# Mutating a minibinder against a DUF3577 protein

The target is a DUF3577 domain-containing protein from Pseudomonadota.

Target sequence: MSNEIKYFDLHTTGIGYLNRIREVAPRKGNPFIATTIAALHGASDAVEYSYIDCNVVGTEATKLVRRCMEAVEAGKKVLVSFRIGDIWADSFTYDKGEKKGQSGASLKGRLLFIGWIKVDGETVYEAKPKDADADTPRNTDADSQQDAA

Starting minibinder: RSFAEFLRELSPEERREFERLFRQLKAAEREHEAEANSLYAEIDREFGKFITLNELQRFVKNQ

Every structure here, and every gain, loss or lack of change in binding, is a computed estimate rather than a measurement.

## Around target Y51 and F92

The first variant was D44->M, in the binder's third helix, where aspartate lay against target Y51 and hydrogen-bonded to it. Judged against the starting design, it gave diminished predicted binding. Methionine still touched Y51, but its side chain could not supply the hydrogen bond. That may have mattered here, though contacts also shifted elsewhere.

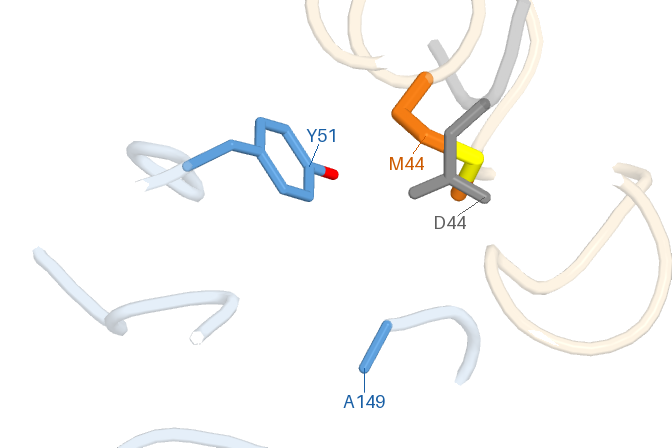
D44->M near target Y51 and A149, with the old side chain in gray, the new one in orange and target residues in blue. The close-ups each come from a single predicted structure, whose polar contacts are dashed; a bond that most other predictions lack is treated as absent in the text.

L53->F changed a leucine in the fourth helix that rested against target N19 and Y51. For predicted binding, it was very harmful. The binder could no longer be placed reliably on the target, perhaps because a rigid ring does not fit where the smaller leucine did.

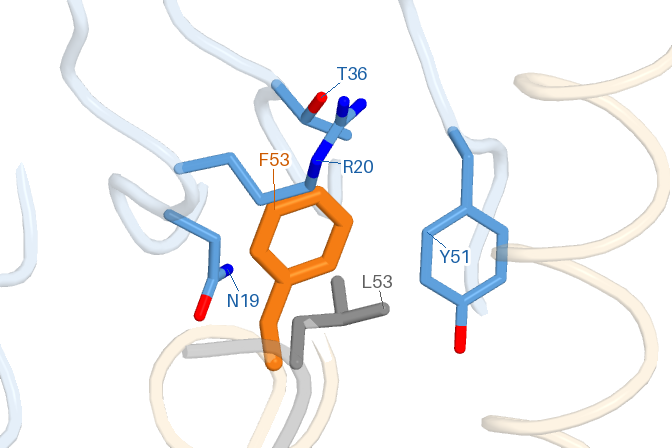
L53->F laid onto the earlier design's pose, with target N19, R20, T36 and Y51.

Q24->E + E35->L changed two helices at once. Binder Q24, in the second, grazed target K96 and G97, while E35, in the third, lay against target F92 and Y94. Under this pair, the modelled interface became much weaker. No trustworthy pose emerged, so neither mutation could be blamed individually.

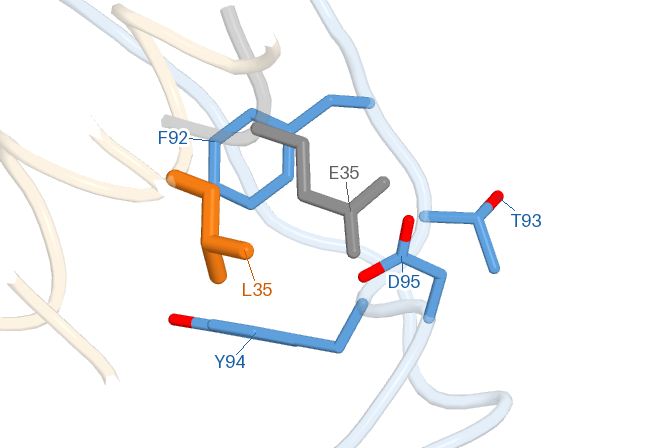
E35->L with target F92, T93, Y94 and D95.

Next came E33->Q + L53->W. Binder E33, in the third helix, formed a salt bridge with target K108 while sitting near the like-charged target D90, and L53 touched target N19 and Y51. This variant showed far poorer predicted binding. Its placement was uncertain. An oversized ring at 53 would fit the phenylalanine result, but losing the salt bridge could also have contributed.

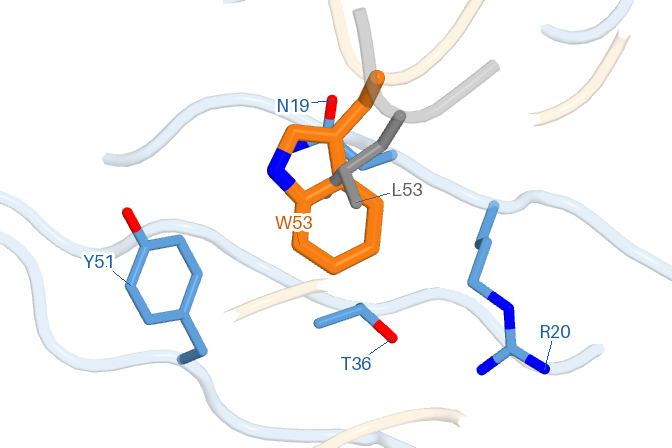
L53->W with target N19, R20, T36 and Y51.

## The third helix and the residues leading into it

S38->Y replaced a serine that touched target F92 and hydrogen-bonded to target Y94. Compared with the starting design, it improved predicted binding, and it became the working design. Tyrosine kept the F92 contact and reached target G104 and A105, whose minimal side chains plausibly leave room for a ring. The added surface seems to have outweighed losing the serine's hydrogen bond, along with a salt bridge from binder E42 to target K99.

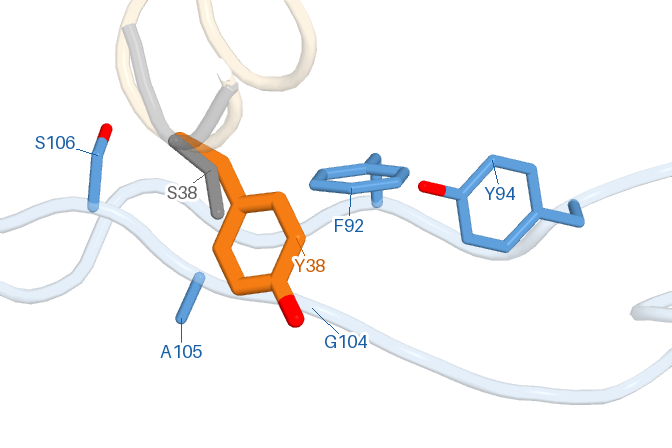
S38->Y with target F92, Y94, G104, A105 and S106.

E31->D shortened a glutamate at the end of the second helix that had no consistent contact with the target. For predicted binding, it was inconsequential, and E31 stayed. Aspartate kept the charge and likewise found no steady partner.

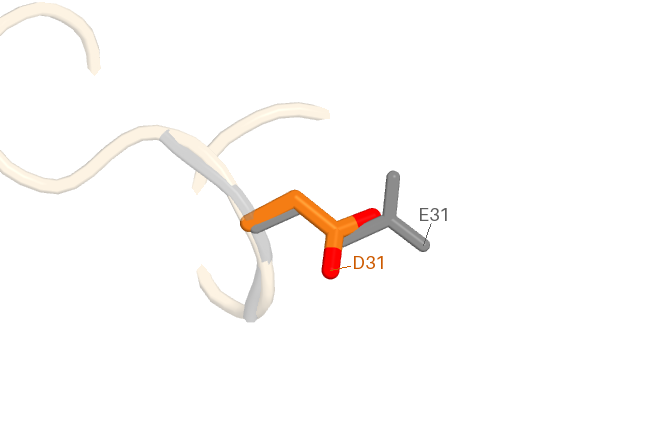
E31->D, with no target residue close enough to be drawn.

H32->W enlarged a histidine in the loop before the third helix, where it touched target F92. Under this mutation, the computed interface became much weaker. The binder had no dependable pose, leaving no contacts to explain why tryptophan fared badly in this particular sequence.

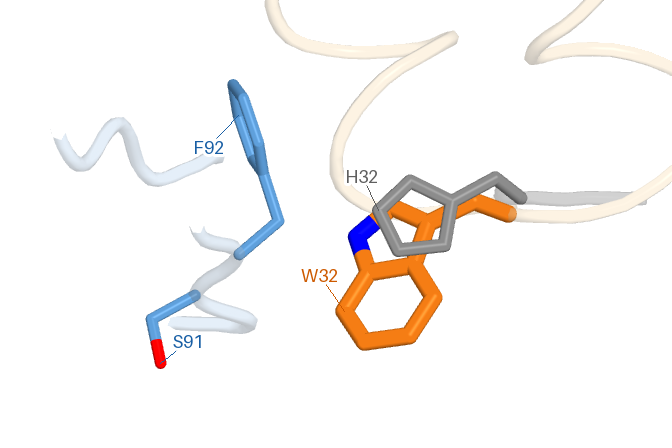
H32->W with target S91 and F92.

Y40->D removed a third-helix ring that lay against target R20. The variant showed far poorer predicted binding. Its position on the target was unresolved. Aspartate might look like a natural partner for arginine, but an aromatic ring offers a broad face for the arginine side chain to rest on, and that was probably worth more here than a negative charge.

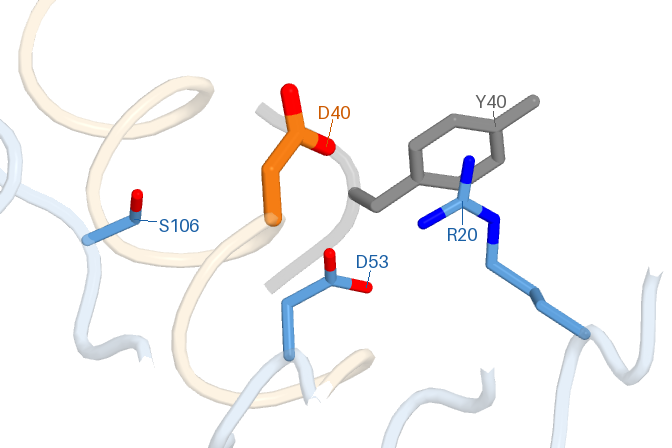
Y40->D laid onto the earlier design's pose, with target R20, D53 and S106.

L39->A trimmed the neighboring leucine, which only brushed target Y94. Judged against the working design, it sharply diminished predicted binding. Alanine made no consistent target contact, and binder A34 lost touch with target F92, although new salt bridges appeared elsewhere. So small a direct contact hardly explains so large a drop. The leucine may have helped hold the binder's own helices in position.

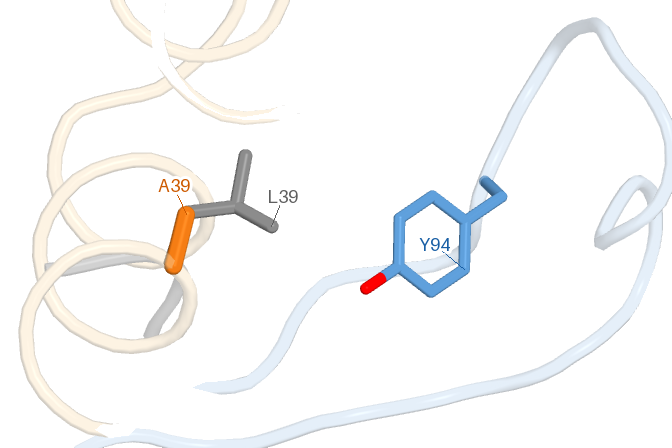
L39->A with target Y94.

## Beside target R20

Q57->Y changed a fourth-helix glutamine that lay against target R20 and hydrogen-bonded to it. For predicted binding, it was beneficial, and it joined Y38 in the working design. Tyrosine gave up the hydrogen bond but stayed against the arginine, which also gained a salt bridge from binder E29. As at binder position 40, an aromatic face appears to suit this target residue, though the new salt bridge may share the credit.

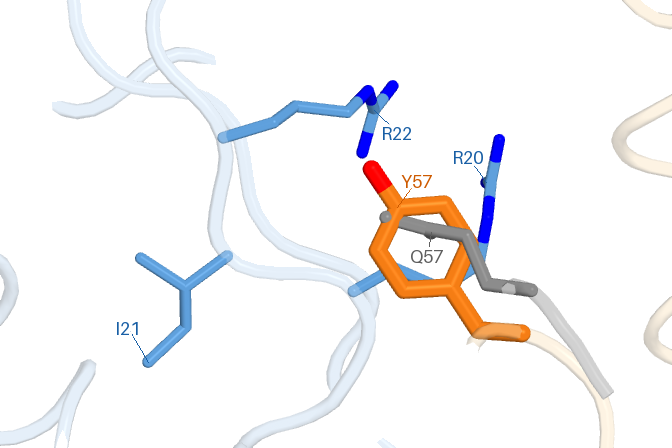
Q57->Y with target R20, I21 and R22.

## The face toward target F92 and its surroundings

A34->P altered an alanine near the start of the third helix that touched target D90 and F92. With proline there, the modelled interface became weaker. Both contacts remained, so they do not explain the decline. Proline lacks a backbone NH and restricts backbone geometry, which may have disturbed the helix.

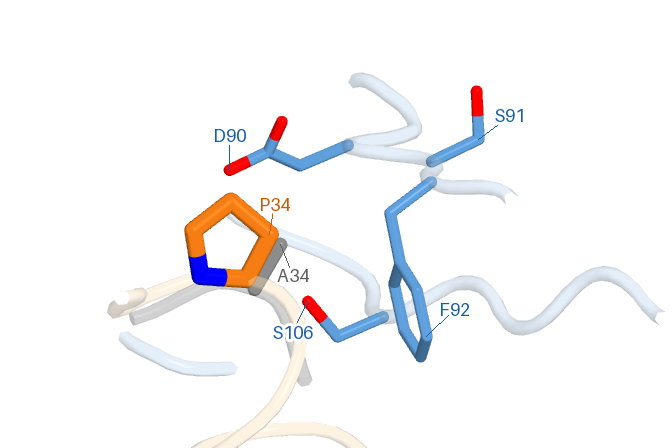
A34->P with target D90, S91, F92 and S106.

E31->D was tried again, now alongside Y57, with the glutamate still lacking a steady target partner. The variant showed essentially unchanged predicted binding and was not kept. Aspartate again made no lasting contact.

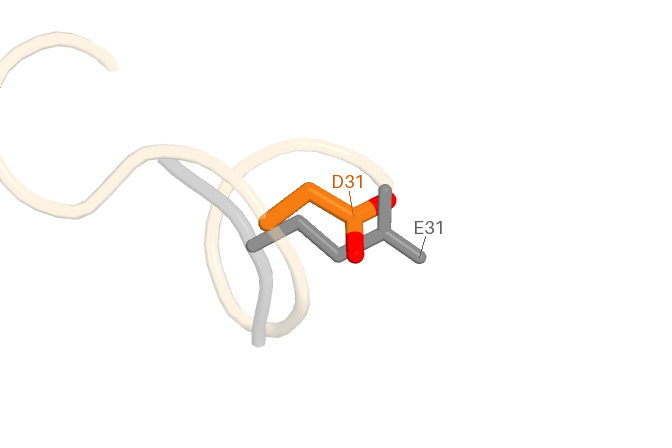
E31->D, with no target residue near enough to appear.

Y38->A + Y57->H replaced both new tyrosines, the first touching target F92, G104 and A105, the second target R20. Relative to the working design, the pair reduced predicted binding. Alanine retained only F92, while histidine touched target R20 and R22. Losing the reach to G104 and A105 is a plausible cause, but the effects of the two mutations could not be separated.

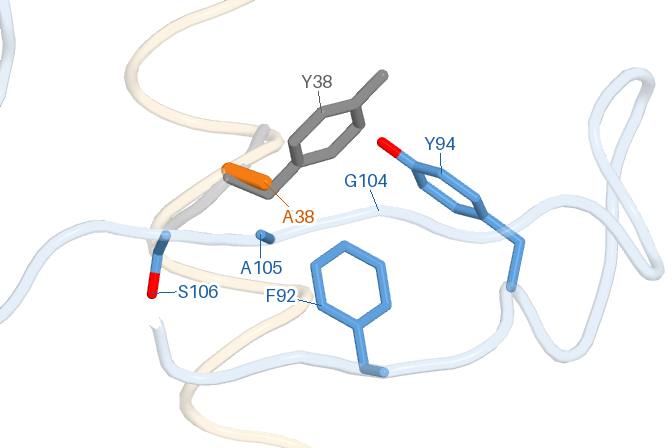
Y38->A with target F92, Y94, G104, A105 and S106.

A34->Q put a longer, polar side chain in place of the alanine against target D90 and F92. For predicted binding, it made little difference, and alanine stayed. Glutamine kept both contacts and added a hydrogen bond to D90. Such a bond may gain little when both partners must give up water to form it.

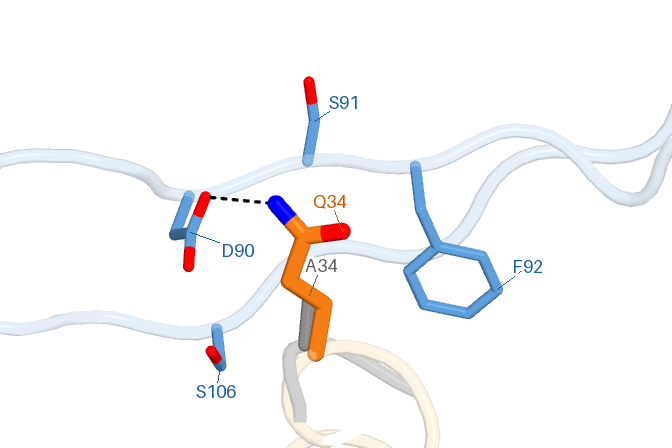
A34->Q with target D90, S91, F92 and S106.

H32->W + D44->M combined two mutations previously tried separately. In the working design, binder H32 by now had no steady target contact, while D44 still touched and hydrogen-bonded to target Y51. Under the pair, the predicted interface became stronger, and both were carried forward.

Tryptophan settled against target F92 and Y94, and methionine stayed on Y51 without the hydrogen bond. New hydrogen bonds linked binder Q24 to target K99 and binder N54 to the backbone of target V72, while a few other contacts were lost. Tryptophan's fit against two aromatic residues is an appealing explanation, but neither mutation was tested alone in this background. Each had lowered predicted binding earlier, so their value apparently depended on each other, on the tyrosines already added, or on both.

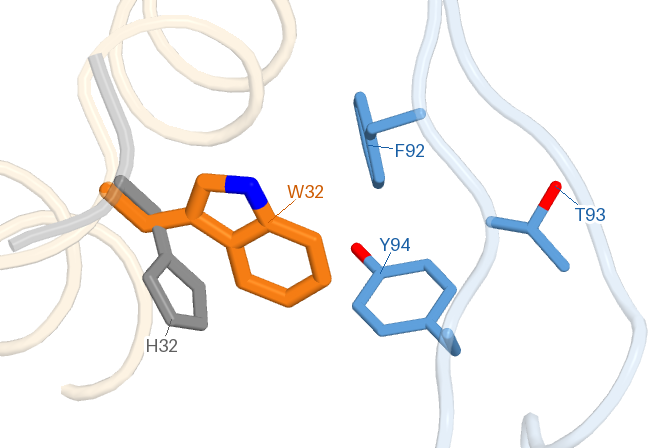
H32->W with target F92, T93 and Y94.

E31->D was then made next to the new tryptophan, where the glutamate still had no consistent target contact. This variant showed far poorer predicted binding, and E31 was retained. Aspartate found no steady partner either, and binder E33 moved away from the like-charged target D53, neither of which explains the drop. Aspartate is less favorable in helices than glutamate, which might have mattered more once W32 had to be positioned.

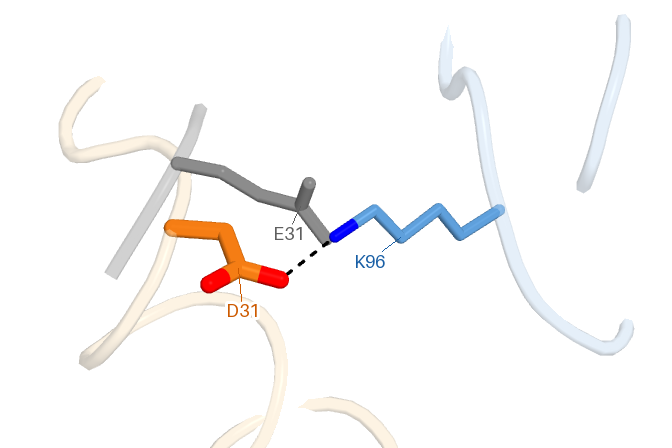
E31->D with target K96.

## What this target wants from a binder

The best design carried H32->W + S38->Y + D44->M + Q57->Y. Its predicted binding was far better than that of the start, and its interface was modelled with confidence.

Final minibinder: RSFAEFLRELSPEERREFERLFRQLKAAEREWEAEANYLYAEIMREFGKFITLNELYRFVKNQ

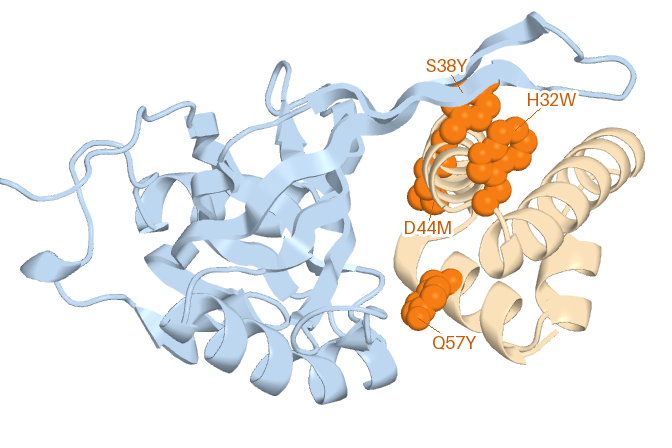
The final complex, with the target in pale blue, the binder in pale orange and side chains that differ from the start as orange spheres.

The predictions favor aromatic side chains at two sites. Around target F92, binder Y38 extended to G104 and A105, and binder W32 reached Y94. At target R20, tyrosines at binder positions 40 and 57 both lay against the arginine.

Near target Y51, the predictions favor leucine at binder position 53, where both variants carrying a ring fared badly. Methionine at 44 and tryptophan at 32 were favored only as a pair, with Y38 and Y57 already present. Position 34 accepted alanine or glutamine.

The best model also retained polar contacts from binder E33 to target K108, binder E35 to target Y94, and binder N37 to target R20 and D53, though none of these residues was mutated alone. The predictions argue against proline at 34, aspartate at 40, and trimming L39 to alanine. They also favor keeping E31 once W32 and M44 are in place, even though it made no steady contact with the target.